The target is a DUF4325 domain-containing protein from Lactobacillaceae.

Target sequence, possibly one domain of the protein: MTSVILVKDIINDSFSPIGGHQLGKEVVTLLKNKKESIVLNFDSIAPFTTLFFNAMFKDISANYNLHELNRIIKVESLGEVDKDTYYRSLNNATEKQEKDKDANK

Starting nanobody, numbered sequentially along the chain: QVQLVESGGGLVQPRGSLRLSCAASGFTSGLIAMSWYRQAPGKEREMVSTITIRNGKTNYSDSVKGRFTISRDNAKNTVYLHMNSLKPEDTAVYYCNAAYDDGYPWGQGTQVTVSS

Predicted complex (target, then binder):
């Protein structure tokens, strides 16, 4: 089942860690409900920040494997600069999550 | 690096008005947005209003729409919150915030008290 989130309806702003946590918590809620496909639609909202996406991925990574998240989450309507920020933040959070697993060995 | 100084808080009667100011000084290059938040005793800090620097787009929480106006002085990196029709439930510490790509500093806050 595919769930479509219109991000502008979830967050109060696109540039703060608070906004990032708002979106991250919504994604976690959908993952807990066993949703197998999530579309994040960023229509009508910009700009985003590294702080925003770092906060979002921090919430998600606490309980879910970010490497597998790319299969589940699709991004729509994000401009090129904000898309670069999104994927850079995702990559950094994924590397941190993998390093944390290795340190526990 | 950036310093935020709020001013203009005080005691006001219901249906009164106040104007809060927030001056950003120090390193202001790369400033994306400035915002007002507030925190009442026993409650979480909540967004009141935001303004983006590049295009001046504003946003307001539902509880203040039509009563509060955010604006900025383009030359001074100063934002204002003009508060009209104040109610006792507007009583809070009001915080200024600046947003950067990798920084989110806060001011010290200014107390607004609306007497019942």
């Amino acid at each position: 089942m595919t769930s479509v989130i219109l991000v502008k309806d979830i967050i109060n702003d696109s540039f703060s860690p608070i906004g990032g946590h708002q979106l991250g918590k919504e994604v976690v809620t959908l993952l807990k409900n066993k949703k197998e496909s999530i579309v994040l639609n960023f229509d009508s909202i910009a700009p985003f920040t590294t702080l925003f996406f770092n906060a979002m991925f921090k919430d998600i990574s606490a309980n879910y494997n970010l490497h597998e998240l790319n299969r589940i989450i699709k991004v729509e309507s994000l401009g090129e600069v904000d898309k670069d920020t999104y994927y850079r933040s995702l990559n950094n959070a994924t590397e941190k999550q993998e390093k944390d697993k290795d340190a526990n060995k | 690096q950036v310093q935020l100084v709020e001013s203009g808080g005080g005691l006001v009667q219901p249906r009164g008005s106040l104007r809060l100011s927030c001056a950003a000084s120090g390193f202001t290059s790369g400033l994306i947005a400035m915002s007002w938040y507030r925190q009442a005793p026993g409650k979480e800090r909540e967004m009141v209003s935001t303004i983006t620097i590049r295009n001046g787009k504003t946003n307001y929480s539902d509880s203040v729409k039509g009563r509060f106006t955010i604006s900025r002085d383009n030359a001074k990196n100063t934002v204002y919150l003009h508060m009209n029709s104040l109610k006792p439930e507007d009583t809070a510490v009001y915080y200024c915030n600046a947003a950067y790509d990798d920084g989110y500093p806060w001011g010290q806050g200014t107390q607004v008290t609306v007497s019942s």

The structures and outcomes described here are all computed, and none comes from a laboratory measurement.

The first step pairs Y100F and G103R in CDR3, and is predicted to tighten the binder's hold relative to the starting design. Before and after, position 100 only grazes the target's Thr49 and Leu51, and position 103 only grazes Leu51. These contacts do not explain the gain, and neither mutation can be credited alone. Both are carried forward in the best design so far, called the reference.

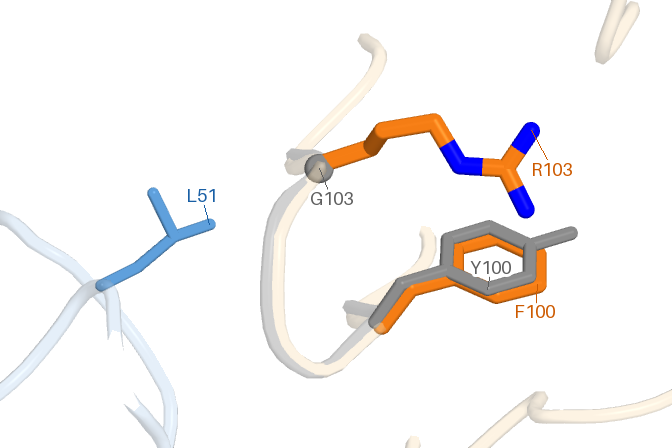
Y100F and G103R near the target's Leu51, with old side chains in gray, new ones in orange and target residues in blue. In every panel, a dashed line is a polar contact in that particular model; only those that persist from model to model count as bonds in the text.

With Y104R, also in CDR3, predicted binding moves sharply downward from the reference. The binder's Tyr104 rests against the target's Ser16 and Pro17, whereas the arginine variant has no reliable modelled placement. Aromatic rings fit well against proline, and a flexible, charged side chain is probably a poor substitute.

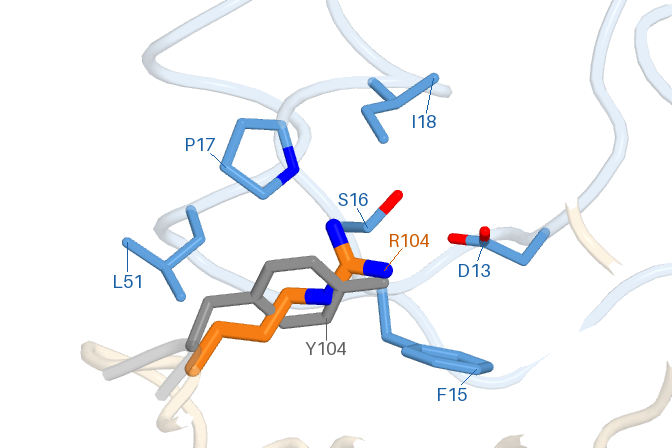
Y104R with the target's Ser16, Pro17 and neighboring residues.

The computed call on D101L is much weaker binding than the reference. Asp101 in CDR3 lies against the target's Thr50, hydrogen-bonding to its side chain and backbone, and makes a backbone-to-backbone bond with Leu51. Leucine keeps only a backbone link, now to Thr50, and leans on Thr49. The binder's Asp102 gains a bond to Thr50 and its Tyr104 meets Leu51, but these apparently cannot make up for the lost carboxylate.

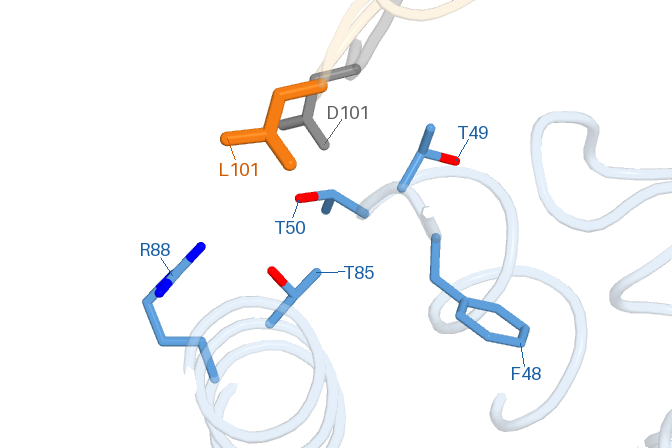
D101L with the target's Thr49, Thr50, Thr85 and Arg88.

Combining I32F in CDR1 with T50D in CDR2 leaves the predicted hold looser. The binder's Ile32 hardly reaches the target, while Phe32 settles against its Pro47 and Thr49. The binder's Asp50 keeps the threonine's contact with the target's Phe15, but puts a negative charge near the target's Asp13. Repulsion is a plausible cause, although this step cannot separate the mutations.

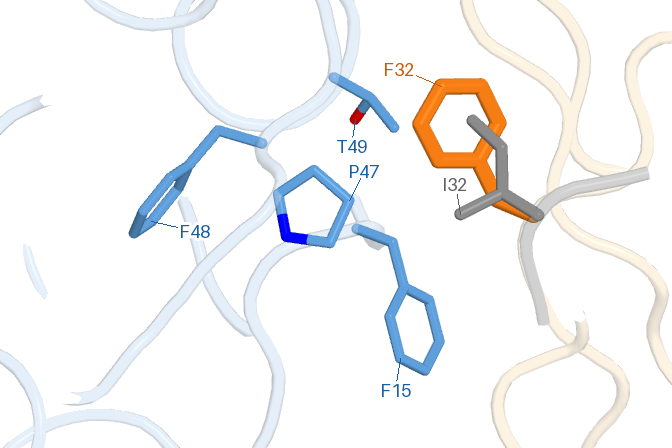
I32F with the target's Phe15, Pro47 and Thr49.

For D101F, the expected direction of binding is steeply downward. Aspartate's hydrogen bonds around the target's Thr50 give way to a complex that cannot be modelled with confidence. Like leucine, phenylalanine is bulky and has no hydrogen-bonding group in its side chain, which suggests that hydrophobic surface cannot replace polar contacts here.

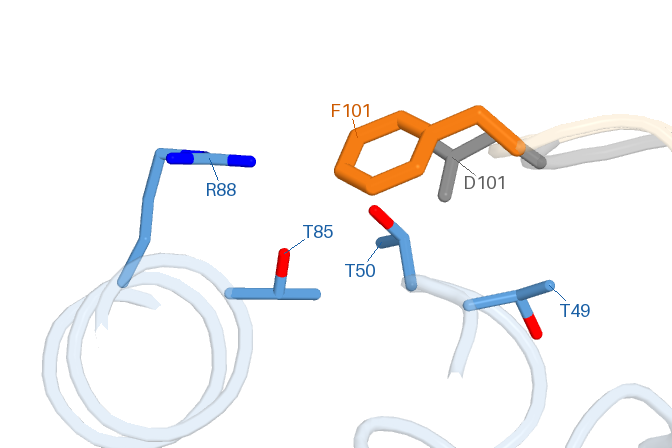
D101F with the target's Thr49, Thr50, Thr85 and Arg88.

T50V is predicted to weaken binding relative to the reference. Valine is close to threonine in shape and still touches the target's Phe15, but the binder's Asn59, also in CDR2, loses its hydrogen bond to the backbone of the target's Asn12. Trading a hydroxyl for a methyl may disturb this polar edge without adding useful contact.

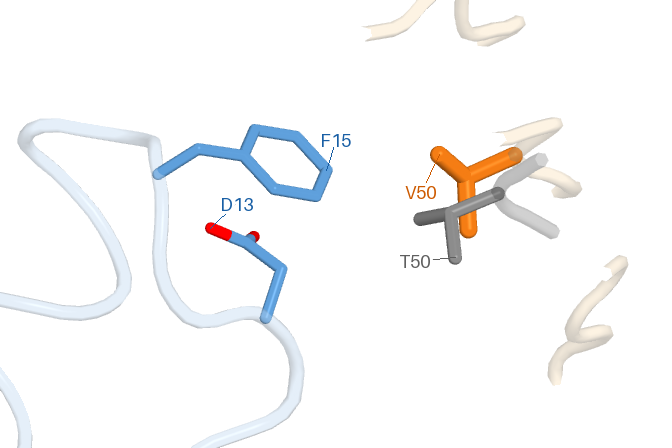
T50V with the target's Asp13 and Phe15.

Together, D101Y and Y104I leave the modelled hold far looser than the reference's. They replace both the aspartate bonded to the target's Thr50 and the ring lying on its Ser16 and Pro17, and no dependable binding arrangement emerges. Either mutation could be responsible, since both positions have already proved sensitive.

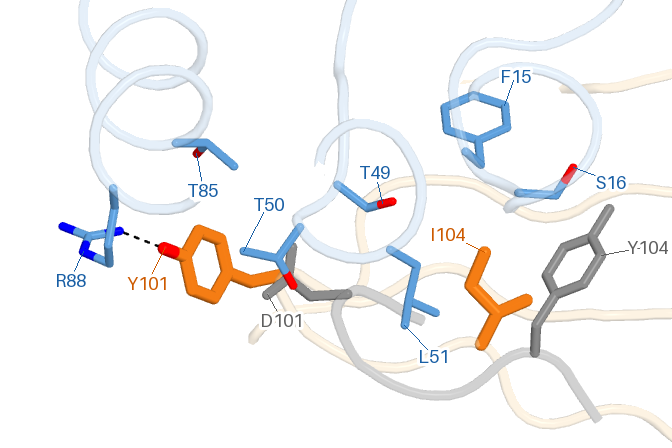
D101Y and Y104I with the target's Ser16, Thr50, Leu51 and neighboring residues.

Y104F moves predicted binding in no clear direction, so the reference stands. Phenylalanine covers the target's Ser16 and Pro17 just as tyrosine does. This comparison removes only the hydroxyl, and it implies that the ring is the useful part of the side chain.

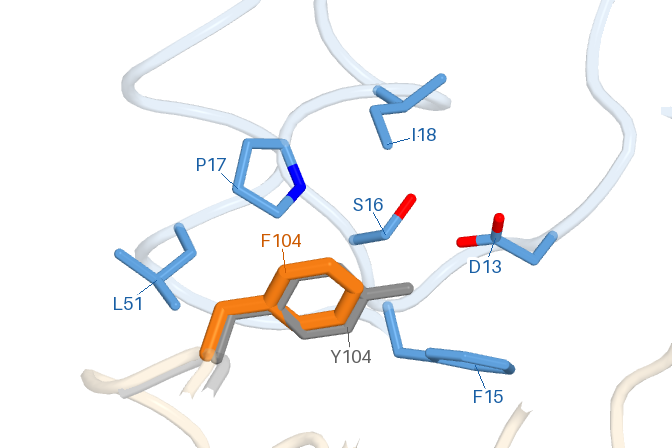
Y104F with the target's Ser16, Pro17 and neighboring residues.

The call on Y104W is improved binding in the prediction, and the mutation joins the reference. Tryptophan keeps tyrosine's contacts with the target's Ser16 and Pro17 and extends to Ile18 and Leu51. Its larger ring system probably buries more of this mostly nonpolar patch, which spans separate helical stretches of the target.

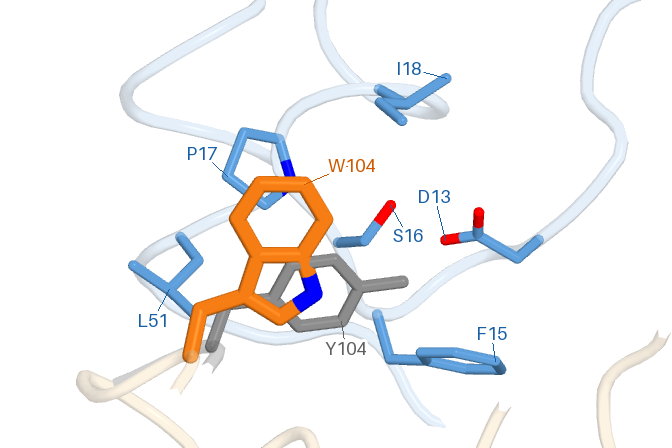
Y104W with the target's Ser16, Pro17, Ile18 and Leu51.

T50W leaves the predicted hold tighter and is carried forward. Where the binder's threonine meets only the target's Phe15, tryptophan also lies against Asp13 and hydrogen-bonds to the backbone of Asn12, although the binder's Thr52 loses its packing against Phe15. Tryptophan offers a broad surface and an NH donor without a negative charge, which may explain why it fares better than valine or the aspartate-containing pair.

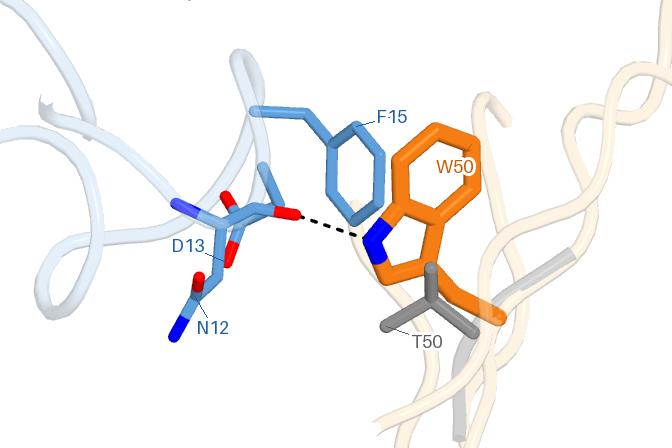
T50W with the target's Asn12, Asp13 and Phe15.

With D102N in CDR3, computed binding stays about level, and the mutation is not kept. Aspartate and asparagine both merely brush the target's Leu51. The charge at this peripheral position seems to matter little, even though it directly follows the binder's sensitive Asp101.

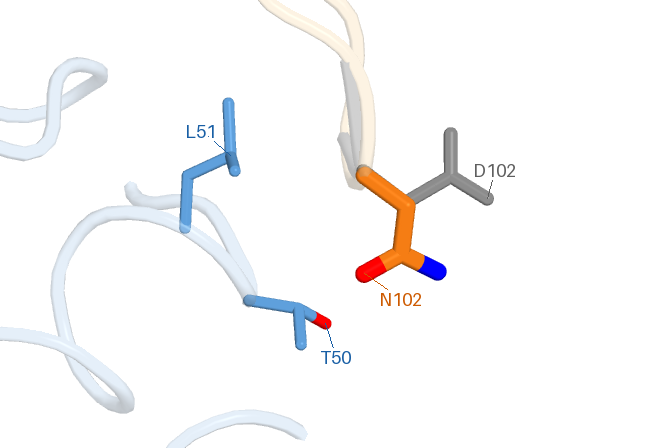
D102N with the target's Thr50 and Leu51.

T52L in CDR2 is predicted to improve binding and becomes part of the reference. The binder's Thr52 now only skims the target's Phe15 and Pro47, while leucine packs against both, and the binder's Arg54 gains contact with the target's Ala46. A longer nonpolar side chain likely fills space beside these rings that threonine leaves open.

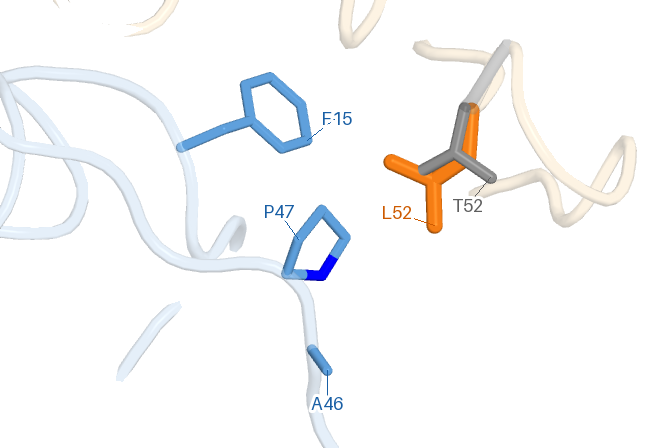
T52L with the target's Phe15, Ala46 and Pro47.

D101S loosens the expected hold relative to the reference. Serine preserves the backbone-to-backbone bonds with the target's Thr50 and Leu51, along with a bond to the Thr50 side chain. It loses aspartate's packing there and the additional bond to the Thr50 backbone. The setback is milder than with leucine or phenylalanine, consistent with a small polar residue doing part of aspartate's job.

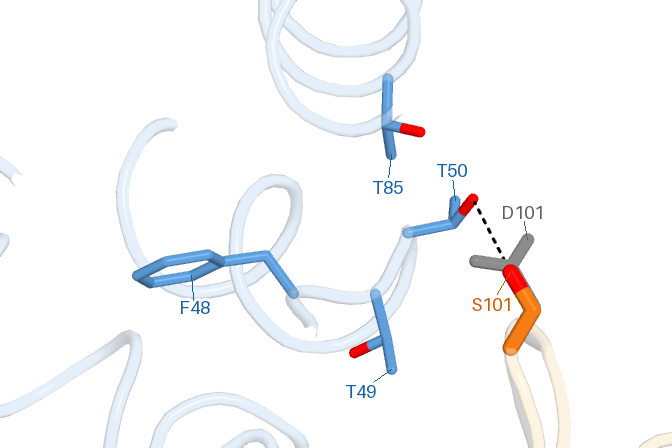
D101S with the target's Thr49, Thr50 and Thr85.

For R54Y in CDR2, predicted binding goes neither clearly up nor down, and arginine stays. The binder's Arg54 rests on the target's Ala46, whereas tyrosine rests on the adjacent Pro47. One peripheral contact appears to be worth about as much as the other.

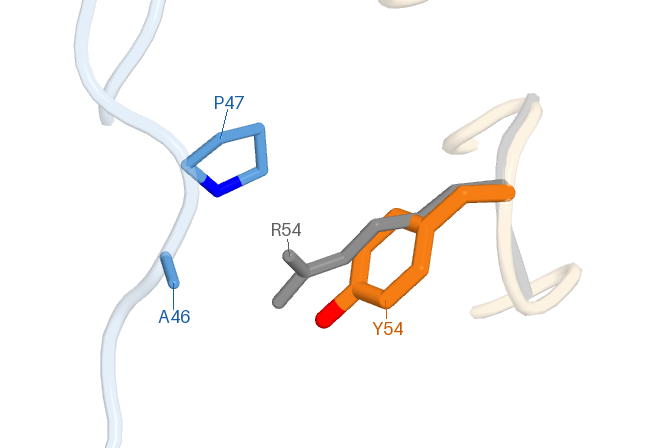
R54Y with the target's Ala46 and Pro47.

The computed call on R54M is essentially unchanged binding, so the reference is again retained. Methionine gives up the contact with the target's Ala46 and finds no consistent replacement. Together with the tyrosine result, this suggests that position 54 contributes little, even when it touches the target.

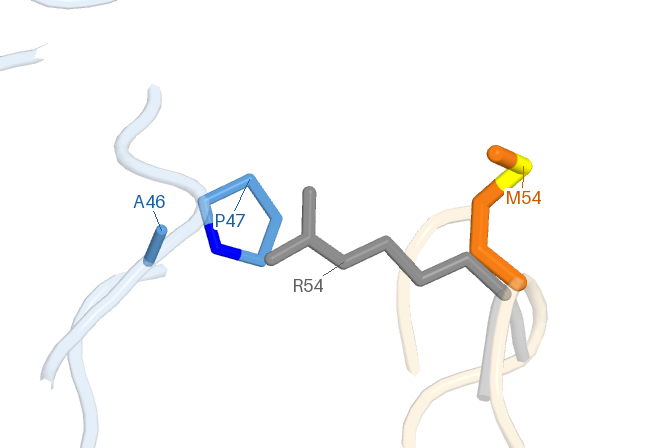
R54M with the target's Ala46 and Pro47.

A99P in CDR3 leaves the predicted hold much looser. Proline touches the target's Phe15 as alanine does, and the binder's Ile32 gains contact with the target's Thr49. However, the binder's Asp101 loses its bonds to the backbone of the target's Thr50, and its Arg54 leaves Ala46. Proline restricts backbone geometry and may shift the loop, showing how a mutation can keep its own contact while spoiling a neighbor's.

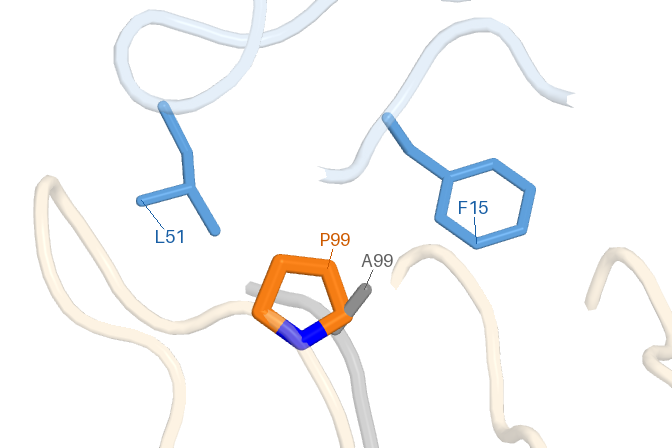
A99P with the target's Phe15 and Leu51.

With I32T and S35I together in CDR1, modelled binding heads sharply downward. Position 32 stays at the fringe of the target's Phe15, Pro47 and Thr49, while Ile35 presses on Phe15, which serine scarcely reaches. The added contact does not account for the loss. Crowding around Phe15 or a disturbed CDR1 is possible, but neither mutation is tested alone.

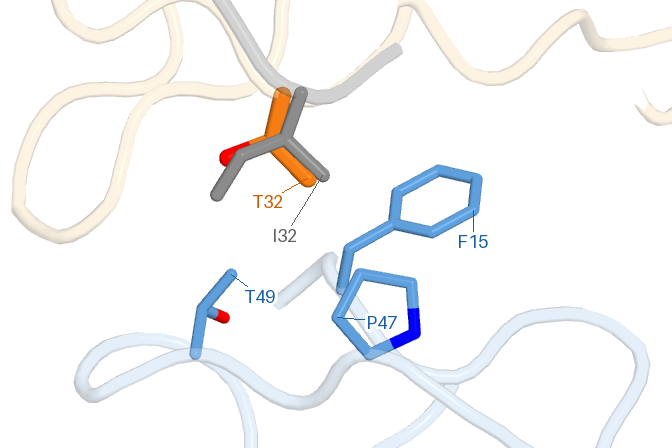
I32T with the target's Phe15, Pro47 and Thr49.

The best design overall carries T50W, T52L, Y100F, G103R and Y104W. It is predicted to bind far better than the starting nanobody, with a confidently modelled interface.

Final sequence: QVQLVESGGGLVQPRGSLRLSCAASGFTSGLIAMSWYRQAPGKEREMVSWILIRNGKTNYSDSVKGRFTISRDNAKNTVYLHMNSLKPEDTAVYYCNAAFDDRWPWGQGTQVTVSS

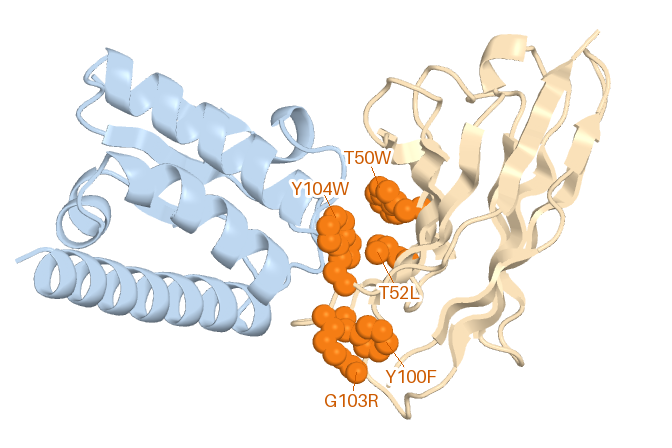
The whole final complex, with the target in pale blue, the binder in pale orange and side chains that differ from the start as orange spheres.

The predictions favor a binder that surrounds the target's Phe15, in a loop, with nonpolar surface. The binder's small Ala33 and Ala99 lie against it, joined by Trp50 and by Leu52, which also reaches the target's Pro47. Trp50 and Asn59 add hydrogen bonds to the backbone of the target's Asn12. Nearby, the target's Ser16, Pro17, Ile18 and Leu51 favor an aromatic side chain at binder position 104, with tryptophan the best of those tried, while the framework's Tyr37 also covers Ile18. The target's Thr50 calls for a compact hydrogen-bonding partner at binder position 101, preferably aspartate, on a backbone placed to pair with Thr50 and Leu51.

The predictions disfavor bulky hydrophobic residues at binder position 101, arginine at 104, proline at 99 and valine at 50. Negative charge near the target's Asp13 and extra bulk at binder position 35 also deserve caution, though that evidence comes only from paired mutations. Binder positions 54 and 102 tolerate the substitutions tried, making them the likeliest places to vary with little effect on predicted binding.